The starting design is a 75-residue minibinder whose first and third helices lie against a helical surface of the Clostridium protein CTC_01059, a member of the UPF0342 family. All structures and outcomes here are computed predictions, not measurements.

Starting design: SPAFLFNFMTYVEEFADSMTPEDVAEGERLADILVRAYRRYDATPKDSEDYEEAREDAKDAAEDFIDFMREVNAQ

Target: MNLYDKAHELARVLKDCPEVVELRNTSVKMKENEDNLKMLKDFRQLQYEAYYEQLNNEKISEETETKLNKLGSIIAMNKTVSNYLEAESRFAVIWEDLIKILNEAVDVDLSFESKK

Structure prediction before any mutation:
């Protein structure tokens, strides 16, 4: 069995797995209301700002943390947005685990100018 | 975090309808750079001589993506 046969087998498992099904269902629901989409966009912007602050200062600023807490409370009361974020989070774990498996198998150092 | 990397990959897809094709292409380019830089940073031990370079590359890529998001959202 060649490499691509195995890749298609994995794709078939992914297509119907509960995490993908839930992500698919919740994303359809998200698209029904532009207010929910704006809430998601605002949340994404705060997530990325927090990530940058963690990298730059090794901590999240009080301003960013306060904004995340406020929006998080609003999201917690919004089942459509919170269900999507939960489904996305569960699938993201699966996706990153798959990528790590593949990276560990390939294990090729392409950093030609670094000594590691 | 796994969710964090996935979010970078999917932001452009989540909001493509509010972007020009040129913005979509740029966002996808920046997201790819950020994901690659973050994975390298995450895999680099703090005591490695490569750590600070990996950290700075991830910071630069994150800043570029945040700037892109702000630009697109400013209308």
């Amino acid at each position: 069995m060649n490499l691509y046969d195995k890749a298609h087998e994995l794709a078939r498992v992914l297509k119907d797995c509960p995490e993908v099904v839930e992500l698919r269902n919740t994303s359809v629901k998200m698209k029904e209301n532009e207010d929910n989409l704006k809430m998601l966009k605002d949340f994404r912007q705060l997530q990325y700002e927090a990530y940058y602050e963690q990298l730059n200062n090794e901590k999240i600023s009080e301003e960013t943390e306060t904004k995340l807490n406020k929006l998080g409370s609003i999201i917690a009361m919004n089942k459509t947005v919170s269900n999507y974020l939960e489904a996305e989070s569960r699938f993201a774990v699966i996706w990153e685990d798959l990528i790590k498996i593949l990276n560990e198998a390939v294990d090729v150092d392409l950093s030609f100018e670094s000594k590691k | 975090s796994p969710a964090f990397l996935f979010n970078f990959m999917t932001y452009v897809e989540e909001f493509a309808d509010s972007m020009t094709p040129e913005d979509v292409a740029e966002g996808e380019r920046l997201a790819d750079i950020l994901v690659r830089a973050y994975r390298r940073y995450d895999a680099t031990p703090k005591d490695s001589e490569d750590y600070e370079e990996a950290r700075e590359d991830a910071k630069d890529a994150a800043e570029d993506f945040i700037d892109f998001m702000r630009e697109v959202n400013a209308q």

In binder helix 1, F6 rests against target F91 and W95, while F15 covers target L37, L40 and K41. Helices 1 and 3 both meet target Y48 and Y51, and helix 2 reaches target Y51, L55 and E96.

The E63→K + M69→I variant is predicted to bind more avidly than the start. Both positions keep their target partners, Y52 for position 63 and Q45 and Y48 for position 69, while binder N7 gains a hydrogen bond to target R44. The less flexible isoleucine may fit better, but neither mutation is tested alone. Both are carried forward.

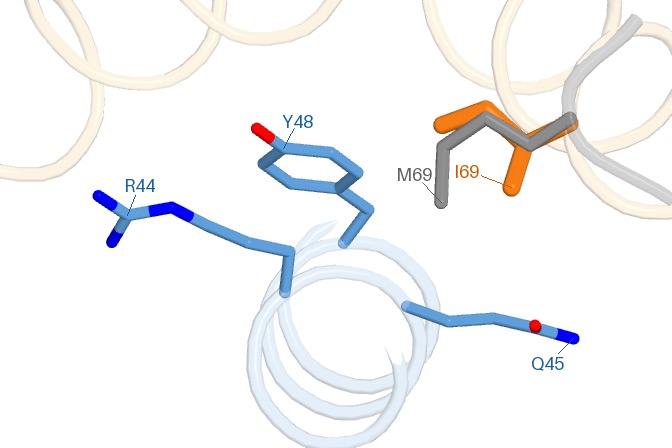
M69→I beside target R44, Q45 and Y48, with the old side chain gray, the new one orange and target residues blue. Here and below, any dashes link polar atoms that lie close in one sampled model; the text follows the consensus of the predictions, so the two can differ.

Per the model, R55→L + K59→G probably lowers affinity relative to the best design so far. Leucine still touches target L55 but cannot hydrogen bond to its backbone as arginine does. Glycine gives up lysine's bond to target N56, hardly reaches the surface and may also loosen the helix. The pair is dropped.

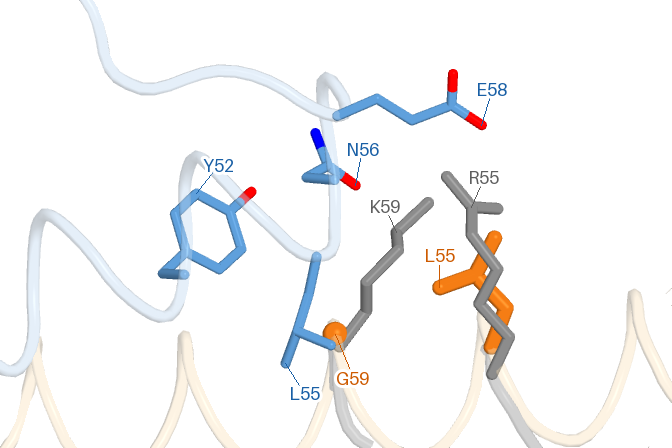
R55→L and K59→G near target Y52, L55 and N56.

The P2→N + V72→I variant is about level with the best design so far in predicted binding and is not kept. Asparagine retains proline's contact with target E96 but loses A92 and V93, suggesting that those contacts are dispensable. Position 72 has no lasting contact either way.

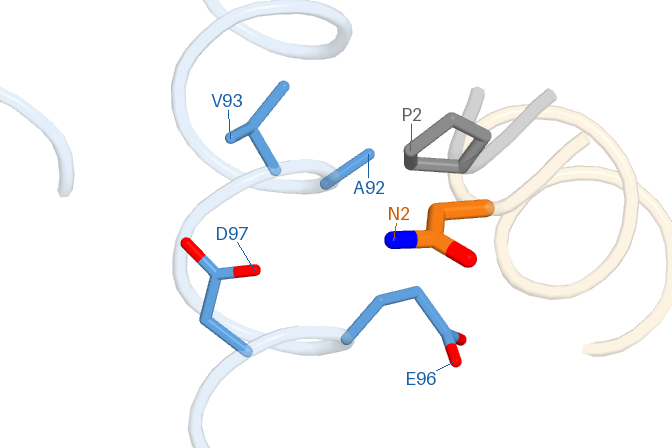
P2→N near target A92, V93 and E96.

The modelled outcome for K59→S + I69→S is a wash, so neither stays. Binder S59 still hydrogen bonds to target N56, and S69 exchanges packing against target Q45 and Y48 for a hydrogen bond to Q45. Polar contacts may make up for the smaller side chains.

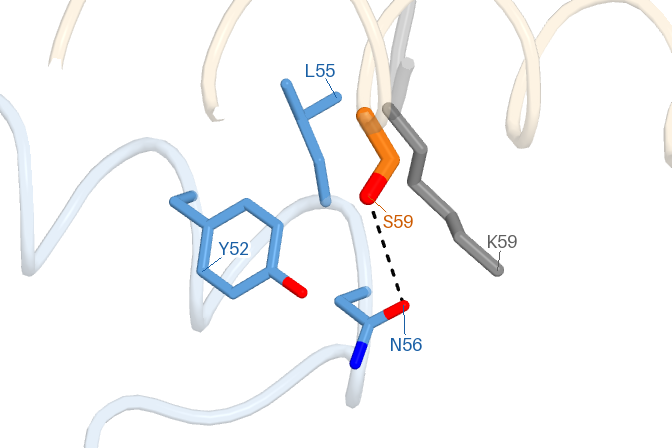
K59→S near target Y52, L55 and N56.

The computed affinity with D32→E + N73→D roughly equals that of the best design so far, which stands. Position 32 makes no steady contact with the target. Binder D73 forms a salt bridge with target K41 but loses asparagine's hydrogen bond to target Q45, plausibly an even trade.

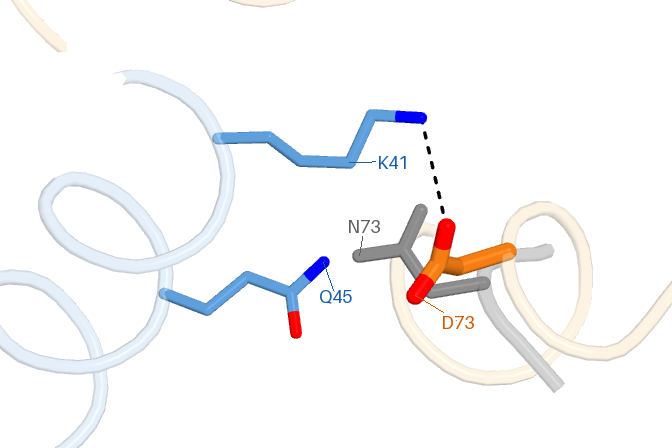
N73→D near target K41 and Q45.

With F4→L + Y41→F, predicted binding improves greatly. Binder F4 lies against target Q47 and Y51, whereas L4 lies against Y48 and Y51, where a compact hydrophobic side chain may suit the tyrosine rings better. Binder position 41 sheds its hydroxyl and stays on target L55, a natural partner for a nonpolar ring. Binder K59 also picks up target Y52. The credit belongs to the pair, and both join the best design so far.

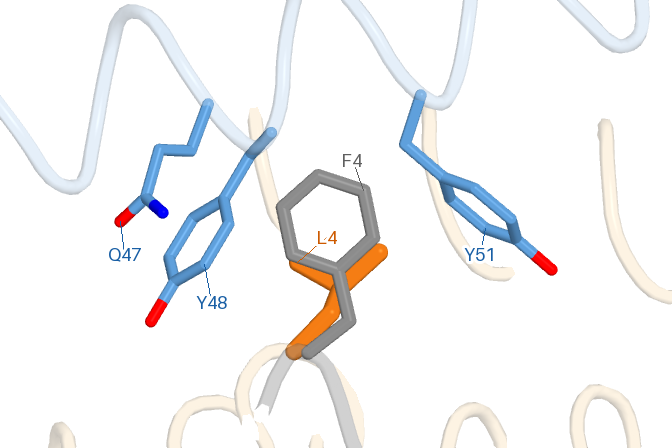
F4→L near target Q47, Y48 and Y51.

The F6→I + N7→L variant is expected to bind far less avidly than that design and is dropped. Isoleucine keeps target E88, F91 and A92 but falls short of W95, which the phenyl ring reaches. Leucine adds contact with target Q47 but forfeits the hydrogen bond to R44. Lost aromatic packing, a greasy group among polar neighbours, or both could be responsible.

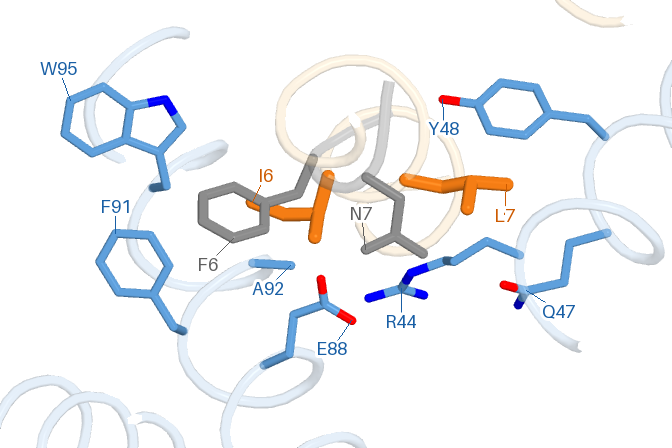
F6→I and N7→L near target R44, Y48, F91 and W95.

According to the model, F15→M probably lowers affinity, so F15 stays. Methionine touches target K41 but no longer L40, and neighbouring binder E14 loses its salt bridge to target R44 and its hydrogen bond to Y84. The broad, rigid ring seems to steady this stretch of helix 1.

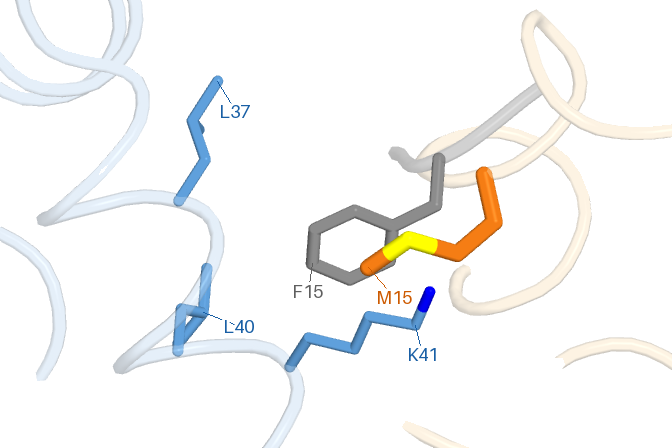
F15→M near target L37, L40 and K41.

The R55→H variant is predicted to bind much like the best design so far and is set aside. Histidine preserves the hydrogen bond to the backbone of target L55, so a donor may be sufficient here without arginine's length or charge.

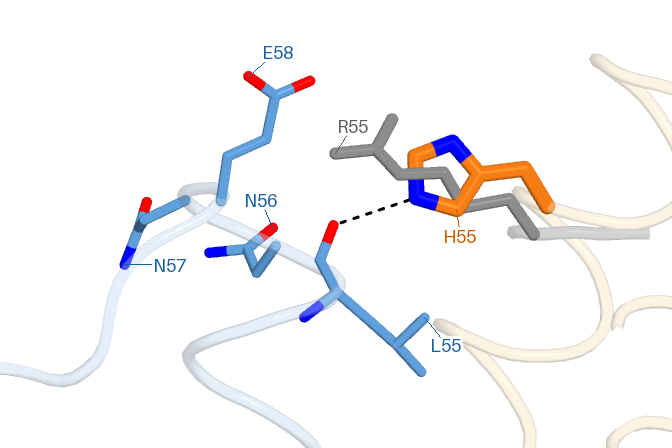
R55→H near target L55 and N56.

The computed outcome for N7→S is a gain, and serine is carried forward. It remains against target R44 and Y48 and keeps the backbone hydrogen bond with Y48, but its side-chain bond goes to Y48 instead of R44. A short hydroxyl-bearing side chain appears well matched to this central tyrosine.

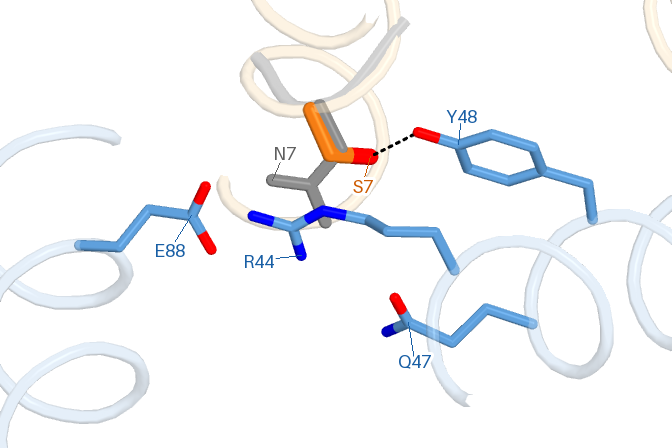
N7→S near target R44, Q47 and Y48.

The predicted affinity with F41→I about matches that of the best design so far, so F41 remains. Isoleucine only grazes target Y51 and L55, but binder A58 now meets L55, perhaps compensating for the missing ring.

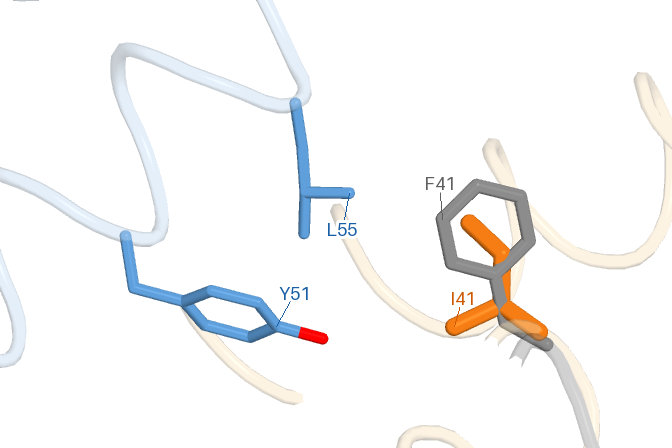
F41→I near target Y51 and L55.

With F15→E + Y38→L, modelled binding worsens sharply, and both are discarded. Glutamate forms a salt bridge with target K41 but abandons L37 and L40. Binder L38 still touches target Y51, although binder A62 loses Y51 and Y52. A charge is probably a poor substitute for a ring over two leucines, in keeping with the methionine result, but position 38 may share the blame.

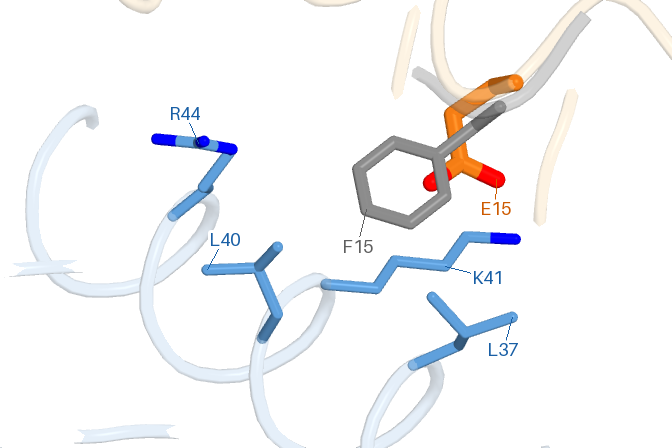
F15→E near target L37, L40 and K41.

The S7→N + I69→Q variant is predicted to bind less avidly than the best design so far and is not kept. Asparagine hydrogen bonds to target R44 and Q47 but lacks serine's side-chain bond to Y48. Glutamine keeps isoleucine's target partners, Q45 and Y48. Undoing the serine mutation could by itself explain the decline.

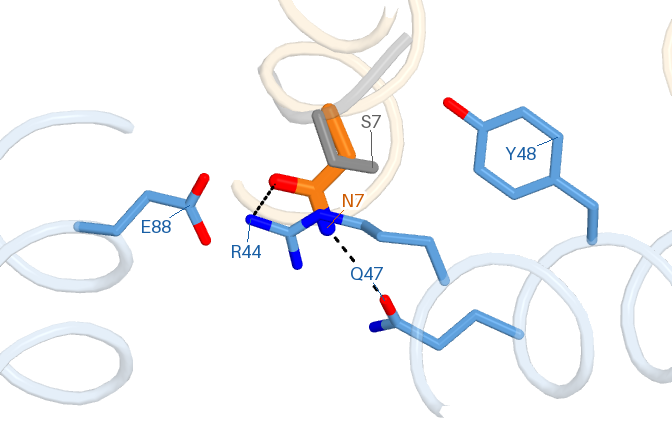
S7→N near target R44, Q47 and Y48.

Per the model, S7→A + R70→F probably reduces affinity, so the pair is dropped. Alanine sits where serine does but has no hydroxyl for target Y48. Phenylalanine loses arginine's salt bridge to target E49 and finds no stable replacement. Either polar loss could matter.

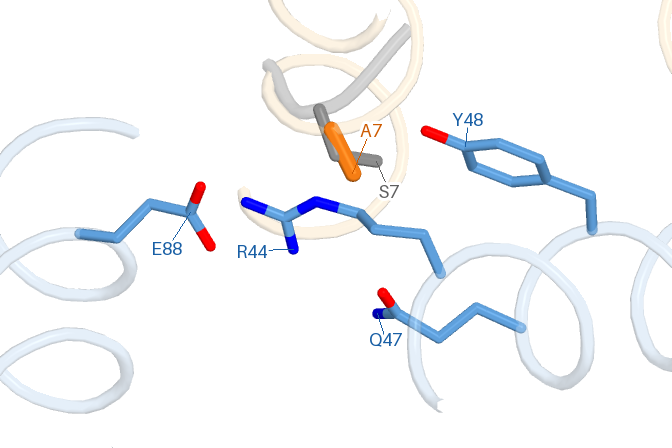
S7→A near target R44 and Y48.

The R39→F + K63→W variant is little different from the best design so far in computed binding and is not adopted. Binder F39 trades a salt bridge with target E96 for contact with I99 and K100, while W63 stays on target Y52. Binder D42 now pairs with target K100 but also approaches the like-charged E96. These effects may cancel.

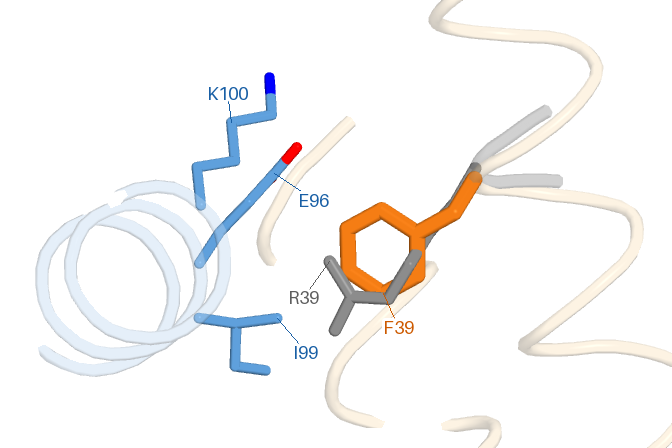
R39→F near target E96, I99 and K100.

The predicted outcome for S7→F + K59→E is a large loss. The ring spreads onto target Q47 and E88 but lacks serine's side-chain bond to Y48, and binder P2, A3 and L4 each lose a contact, as though bulk were nudging helix 1 aside. Binder E59 loses target Y52 and L55 and the hydrogen bond to N56. Either mutation could contribute, and neither is kept.

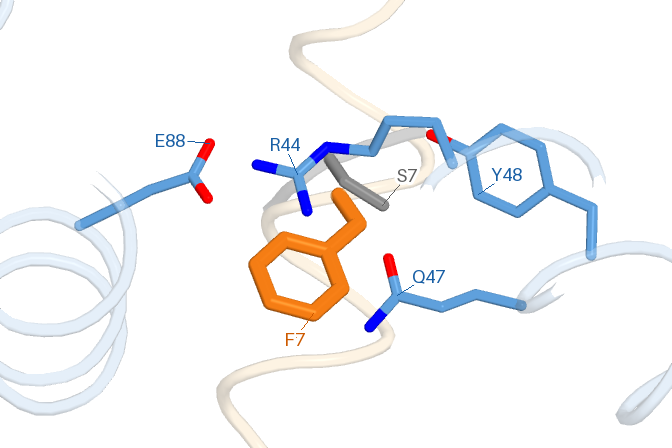
S7→F near target R44, Q47, Y48 and E88.

The best design overall carries F4→L + N7→S + Y41→F + E63→K + M69→I. It is predicted to bind far better than the start, and its interface is modelled with confidence.

Final design: SPALLFSFMTYVEEFADSMTPEDVAEGERLADILVRAYRRFDATPKDSEDYEEAREDAKDAAKDFIDFIREVNAQ

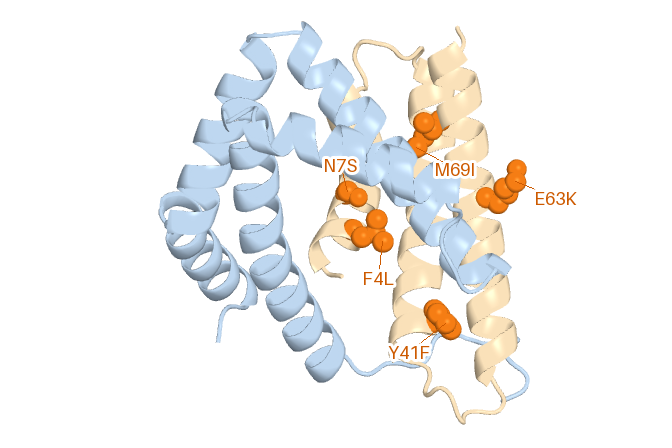
The final complex, with the target pale blue, the binder pale orange and side chains that differ from the start as orange spheres.

The predictions favor a binder that lays hydrophobic side chains along target Y48, Y51, Y52 and L55. Binder L4, F41 and I69 serve here, though each arrives as part of a pair. At position 7 they favor a small serine that hydrogen bonds to target Y48, and at 15 a phenylalanine over target L37 and L40. Less directly, they support an aromatic residue at 6 reaching target W95, hydrogen-bond donors at 55 and 59 for target L55 and N56, and arginine at 70 opposite target E49.

Binder positions 2, 39, 41, 63 and 73 appear more tolerant. The changes to avoid, on these predictions, are replacing the ring at 15 with a flexible or charged side chain, putting hydrophobic bulk at 7, and stripping helix 3 of its polar links to the target.